The binder covers a mostly helical patch of its target, where nonpolar side chains lie among lysines, an arginine and a few polar loop residues. The target is a bacterial glycoside hydrolase family 57 N-terminal domain-containing protein, possibly just one domain of it.

Target sequence: MGFIKIKLKKRKDIVKFNFLYSLHQHLGWPRSDKYNPEQIYIYTTDDLFDINKKVLFRIKNWVSFDII

Starting minibinder, 82 residues: SLERAKRILIRAARTFVRDMRRYYSPESAEHVARAYERFQRSIRRASRSELRRVFARFAREAGRFIEDASDDILDAMLDALQ

A model of the two together, with the target as the first chain:
Amino acid sequence: MGFIKIKLKKRKDIVKFNFLYSLHQHLGWPRSDKYNPEQIYIYTTDDLFDINKKVLFRIKNWVSFDII
Amino acid sequence: SLERAKRILIRAARTFVRDMRRYYSPESAEHVARAYERFQRSIRRASRSELRRVFARFAREAGRFIEDASDDILDAMLDALQ
């Protein structure tokens, strides 16, 4: 169990990111920070990290964010 | 399976409505909620071949800024469920 942390370039993209990631809802749990909601922690299991990275790189075509 | 894909799409659409209420305005959320109701009726009786069209209509009606992205990410999701 671990997490992938991302930081959205635009706070407005929270809705768009959550929607697009939810199409792969079996891969993890995205949780926004309460005070900095553009910072999202995606909690997942170790065996799903590579799949999550692939999904995130596909979403990067539509939403600007950094993987930290 | 077809029913699992439908549940995923319904949950994603419902999450979008909820987030629109949280992060945008009640007016925007109301508009999206109406699109969601139409989508929910259509998706329940949709065949696998109709899923893309039904979901794309929701994405277009709900918020055009997600339309192209939804199509791309939907394809990836459907491929993964095979």

Binder helix 1 runs along target V15, N18, F19, S22 and L23. Helix 3 also meets F19 and L23, while the following loop and helix 4 reach target K16, L20, R58 and W62. All structures and binding effects here are computed, and would need experiments to confirm them.

Q: Binder F16, in helix 1, rests on target V15 and F19, and binder A76, in helix 4, on target R58. What does F16->M + A76->N do?

A: The modelled interaction is about unchanged, so the starting design remains the running best. Methionine keeps both of the ring's partners, while asparagine only grazes R58. An aromatic ring seems dispensable at binder position 16.

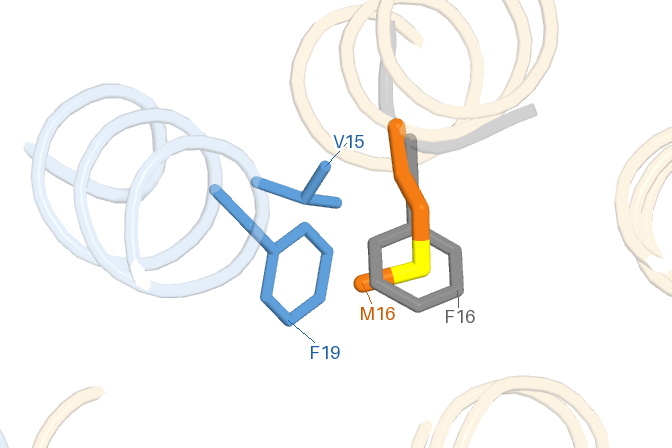
F16->M beside target V15 and F19, with the old side chain gray, the new one orange and target residues blue. Each close-up shows one of several predicted models, with close polar atoms joined by dashes; the text counts only contacts that most of the models share.

Q: Binder T15, in helix 1, has no steady contact with the target. How does T15->I fare?

A: It outperforms the start in silico and becomes the running best. Isoleucine only brushes target N18 and S22, and some contacts elsewhere disappear, so contacts explain little. It may suit the helix better than threonine does.

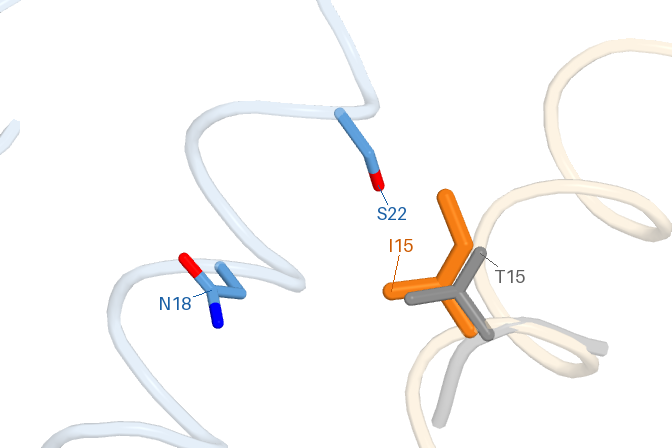
T15->I with target N18 and S22.

Q: Binder loop residue E67 forms a salt bridge with target K12, and A80 in helix 4 leans on target L23. What follows from E67->D + A80->K?

A: The pair is expected to reduce affinity and is dropped. The variant has no reliable placement on the target. A shorter acid may miss K12, or lysine's charge may sit poorly beside leucine.

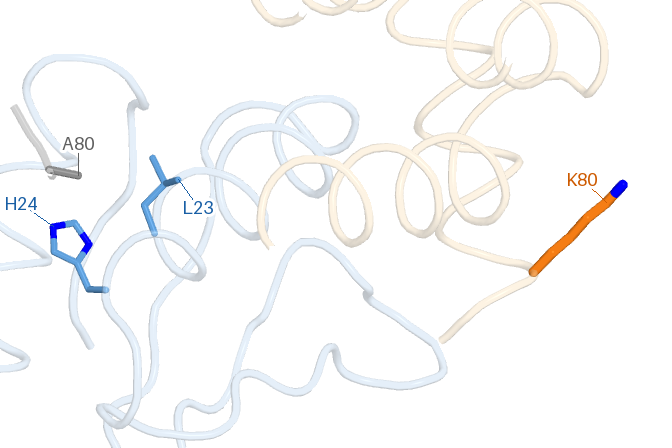
A80->K, overlaid on the earlier pose, near target L23 and H24.

Q: In helix 1, binder R11 hydrogen-bonds to the backbone of target S22. In helix 4, binder I73, D75 and A80 touch target F19, W62 and L23, respectively. What about R11->A + I73->T + D75->E + A80->R?

A: The modelled interaction gets much weaker, with no dependable bound structure. Alanine cannot make arginine's hydrogen bond, and threonine and arginine bring polarity to nonpolar contacts. Any of these could contribute.

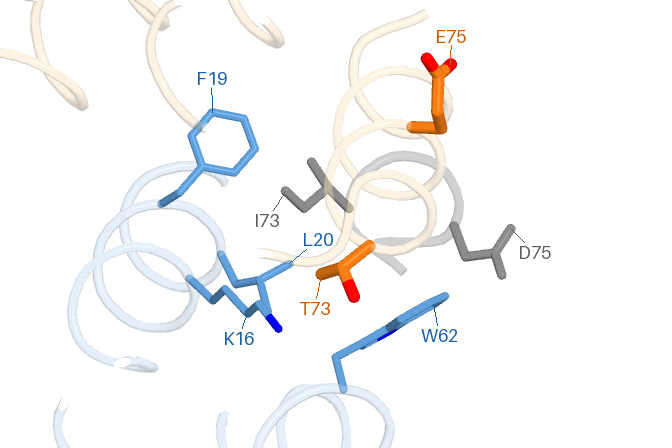
I73->T + D75->E among target K16, F19, L20 and W62.

Q: Binder Y24, in the loop after helix 1, hydrogen-bonds to the backbone of target K12 and lies against target V15. How does Y24->F compare?

A: It underperforms the running best by a wide margin in silico, and its binding position becomes uncertain. Only the hydroxyl is removed, which suggests that its bond to the backbone anchors this end of the helix.

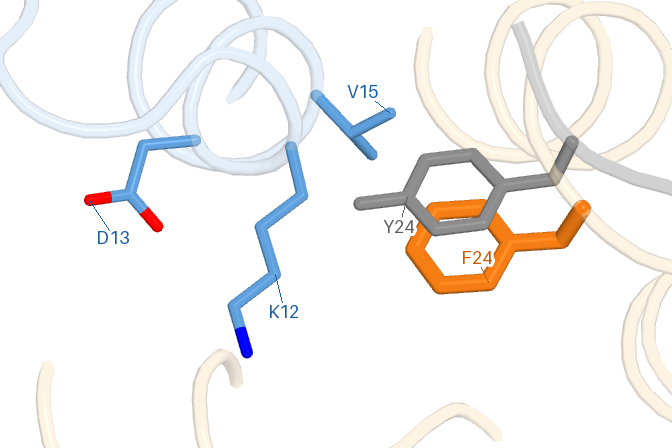
Y24->F with target K12, D13 and V15.

Q: Binder A13, in helix 1, grazes target F19, and binder loop residue I66 contacts target V15. What is the effect of A13->G + I66->M?

A: A large loss of affinity is expected, and no clear binding mode emerges. Glycine may loosen the helix, or flexible methionine may hold the loop less firmly; the variant cannot separate the two.

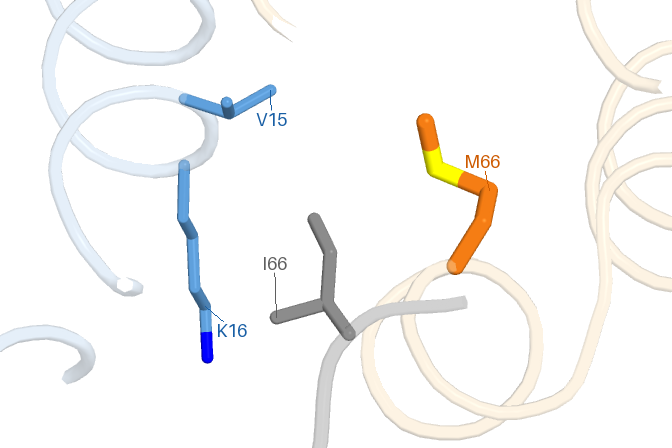
I66->M, overlaid on the earlier pose, beside target V15 and K16.

Q: Binder I15 lightly touches target N18 and S22, while binder E67 pairs with target K12. Where does I15->N + E67->W lead?

A: To a far weaker modelled interaction, without a trustworthy pose. Tryptophan cannot form the salt bridge, and asparagine, a poor helix former, replaces the helpful isoleucine. Both are plausible causes.

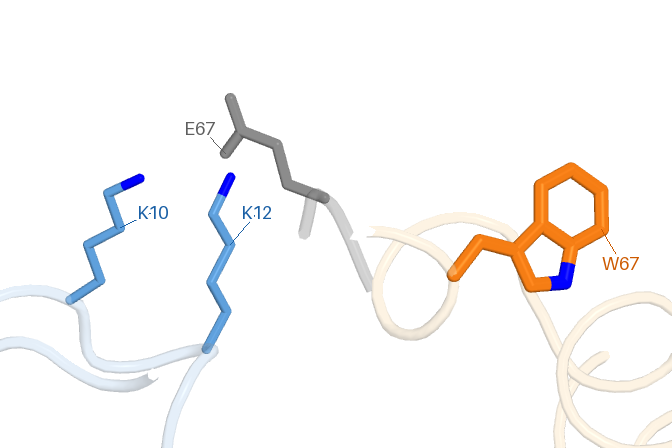
E67->W, overlaid on the earlier pose, near target K10 and K12.

Q: In the binder's loop, I66 meets target V15, E67 pairs with target K12, and D68 has no regular partner. Binder A80 touches target L23. What comes of I66->V + E67->D + D68->G + A80->V?

A: This variant greatly outperforms the running best in silico, and all four mutations join T15->I. Binder V80 reaches target H24 as well as L23, and binder I73 gains target K16. Binder V66 and D67 make only glancing contacts, and G68 no steady one. Valine may fill the space beside L23 better, while glycine may let the loop settle helix 4, but no mutation can be credited alone.

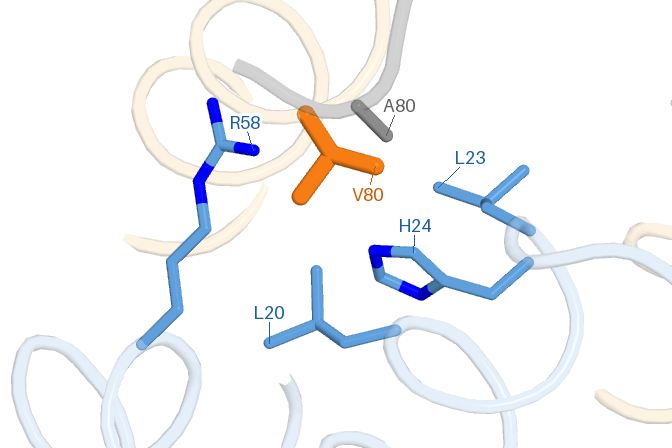
A80->V among target L20, L23, H24 and R58.

Q: Binder Y24 now lies against target K12 and V15, keeping its bond to the backbone, and binder D67 skims K12. What happens with Y24->Q + D67->K?

A: The mutations are expected to reduce affinity sharply. Glutamine loses the hydrogen bond and scarcely reaches either partner, lysine finds no steady contact, and helix 4 loses some packing. As with Y24->F, tyrosine's ring and hydroxyl seem to be needed together, though repulsion between the new lysine and target K12 could also matter.

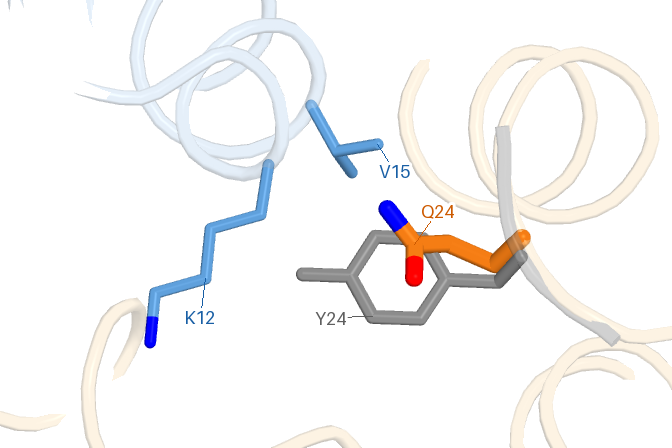
Y24->Q beside target K12 and V15.

Q: Binder F55, in helix 3, sits on target F19 and L23, and M77 in helix 4 brushes target L20 and L23. How does F55->W + M77->F perform?

A: It underperforms badly in silico. Tryptophan keeps F19 but loses L23, and the new phenylalanine makes no lasting target contact. The bulkier rings probably fit poorly where the binder's helices meet the target.

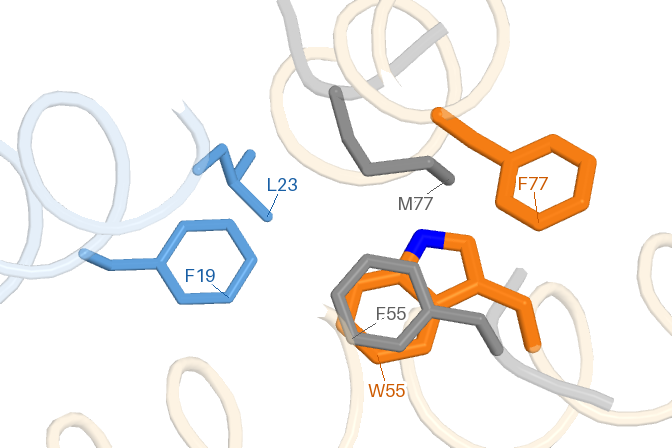
F55->W + M77->F with target F19 and L23.

Q: Binder A76 now nestles against target L20 and W62. What does A76->W change?

A: The modelled interaction becomes far weaker. Tryptophan touches target H24, R58, I59 and W62 but leaves L20, and binder F55, I73 and D75 lose contacts. Despite its wider reach, the large ring probably wedges the surfaces apart.

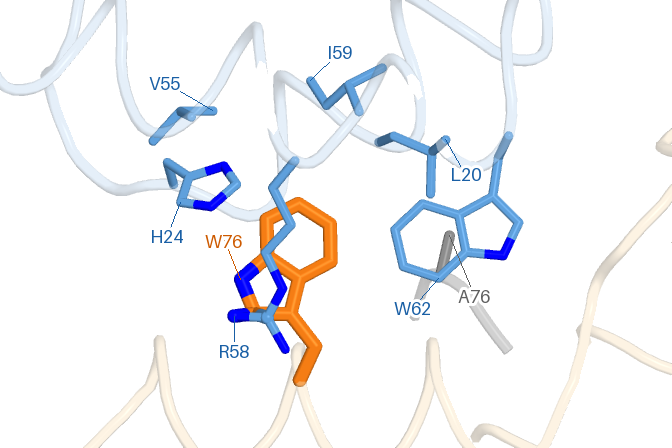
A76->W, with the old binder overlaid on the new pose, among target L20, H24, R58, I59 and W62.

Q: Along helix 1, binder R4 grazes target Q25, A12 contacts target F19 and L23, and I15 meets target N18. Binder D19 touches target V15 and hydrogen-bonds to N18. What results from R4->Y + A12->M + I15->N + D19->F?

A: Predicted affinity falls steeply, and the binder cannot be placed with confidence. Losing aspartate's hydrogen bond, crowding the alanine site and giving up isoleucine are all possible reasons.

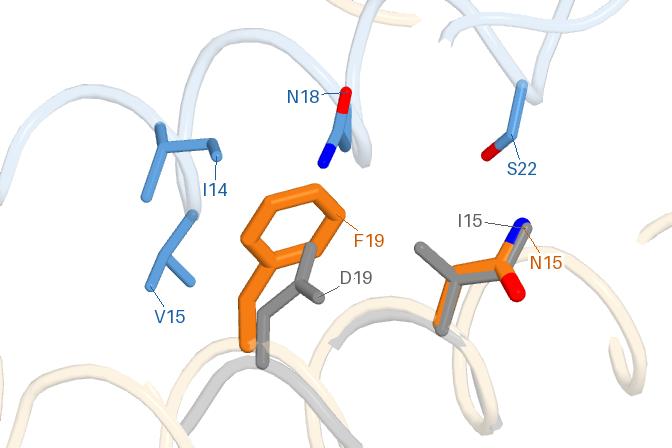
I15->N + D19->F, overlaid on the earlier pose, near target I14, V15, N18 and S22.

Q: Binder F16 still covers target V15 and F19, and binder D75 lies against target W62. How does F16->M + D75->E turn out?

A: The modelled interaction gets stronger, and both mutations are kept. Methionine contacts F19 alone, and glutamate stays on W62. No new contact explains the gain, although glutamate generally favors a helix more than aspartate does.

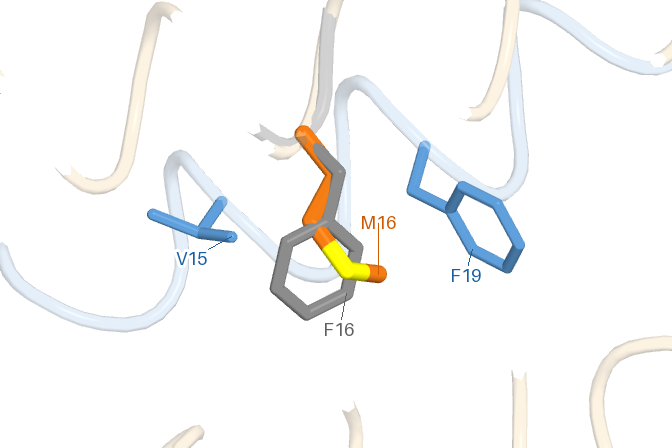
F16->M next to target V15 and F19.

Q: With binder A76 against target L20 and W62, what does A76->N do by itself?

A: It is expected to reduce affinity greatly. Asparagine loses L20 and hardly meets W62; binder D79 also lets go of W62, and binder V80 loses its backbone hydrogen bond to target H24. The first variant tolerates this mutation alongside F16->M, but there the position faces target R58. Its present site is probably tighter and less polar.

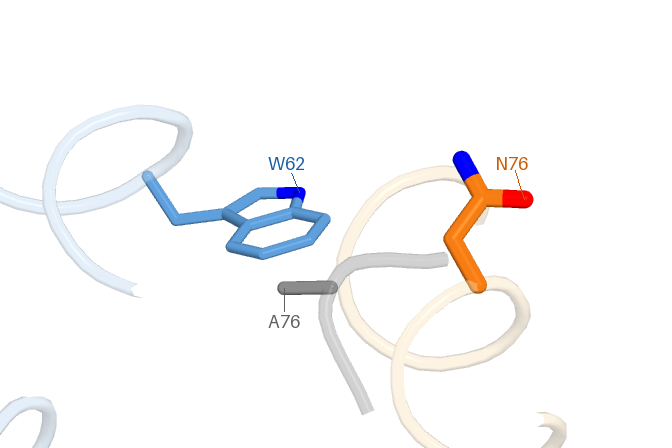
A76->N beside target W62, with the old binder overlaid on the new pose.

Q: Binder A13 just reaches target F19, while binder I73 touches target K16 and F19. What is the result of A13->S + I73->L?

A: The pair is expected to enhance affinity and is carried forward. Serine still grazes F19, and leucine keeps F19 but leaves K16. Binder M16, D67 and M77 gain packing against target V15, K12 and F19, respectively, while binder A12, I15 and V80 lose some. Repacking around F19 may be responsible, though neither mutation is tested alone.

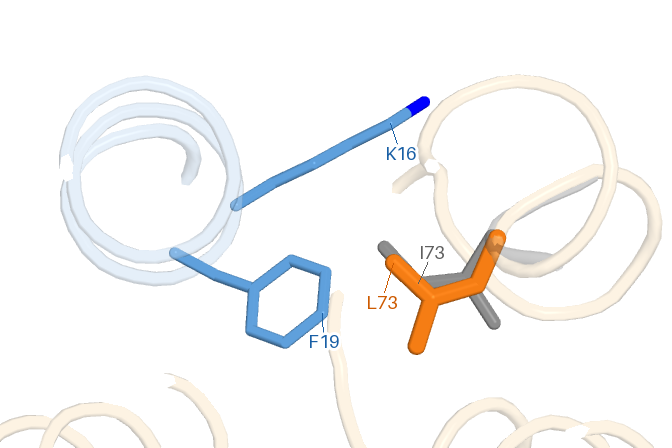
I73->L with target K16 and F19.

Q: Binder A76 touches target L20 and W62. One turn along helix 4, D79 forms a salt bridge with target R58 and both rests on and hydrogen-bonds to W62. What about A76->N + D79->E?

A: In silico the variant underperforms heavily, with no convincing bound arrangement. Given its result alone, asparagine could account for this, so the effect of the longer acid stays unknown.

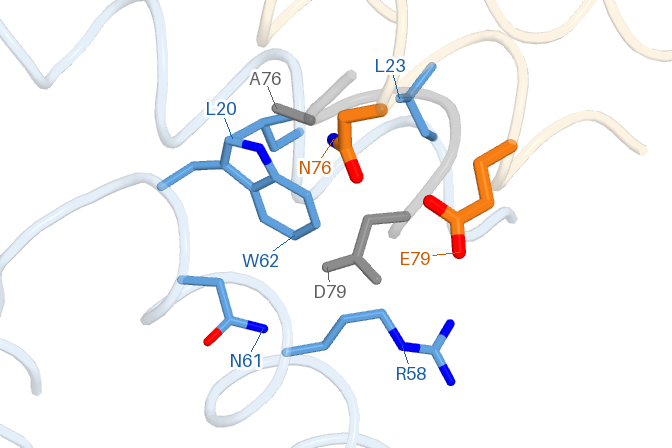
A76->N + D79->E among target L20, L23, R58, N61 and W62.

Q: Binder V80 sits among target L20, L23, R58 and I59, with its backbone hydrogen-bonded to target H24. How does V80->H fare?

A: The modelled interaction gets much weaker. Histidine hydrogen-bonds to H24 and keeps L23 and R58, but loses L20 and I59, and binder G68 loses a backbone bond to target K16. A polar contact apparently cannot replace valine's nonpolar fit.

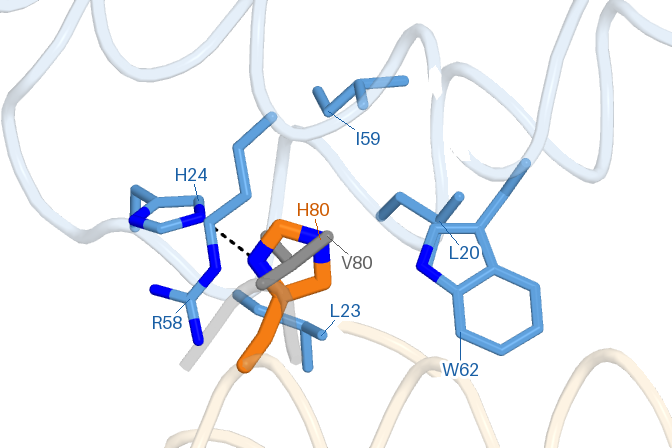
V80->H among target L20, L23, H24, R58 and I59.

The best design overall carries A13->S + T15->I + F16->M + I66->V + E67->D + D68->G + I73->L + D75->E + A80->V. It far outperforms the start in silico, with a confidently predicted interface.

Final sequence: SLERAKRILIRASRIMVRDMRRYYSPESAEHVARAYERFQRSIRRASRSELRRVFARFAREAGRFVDGASDDLLEAMLDVLQ

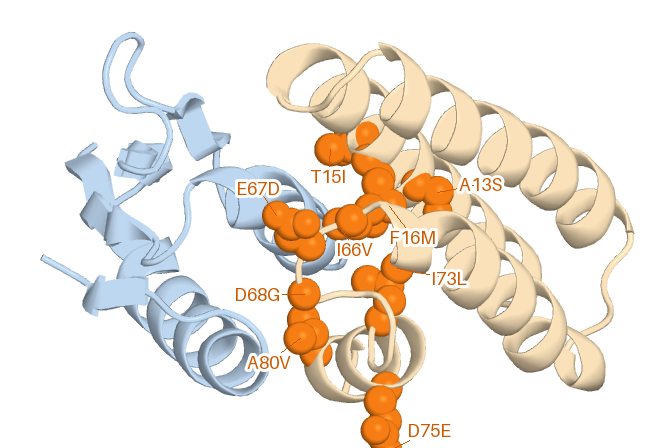
The final complex, with the target pale blue, the binder pale orange and side chains that differ from the start as orange spheres.

The predictions favor a binder that covers target V15, F19, L20 and L23 with closely fitted nonpolar side chains, here binder A12, M16, F55, L73 and M77. Where helix 4 meets target L20, they favor a small alanine at 76 and a compact, branched valine at 80. Isoleucine is preferred to threonine at binder position 15.

Around this core, the best-supported polar anchor is binder Y24, whose hydroxyl bonds to the backbone of target K12. The model also pairs binder D19 with target N18, binder D79 with target R58 and W62, and the binder loop's G68 and D72 with target K16, though no variant isolates these.

The predictions disfavor replacing Y24, putting tryptophan or asparagine at 76 once it faces target L20 and W62, and putting histidine at 80. Less certainly, because other mutations accompany them, they also disfavor a positive charge at 80 and larger aromatics at 55 and 77.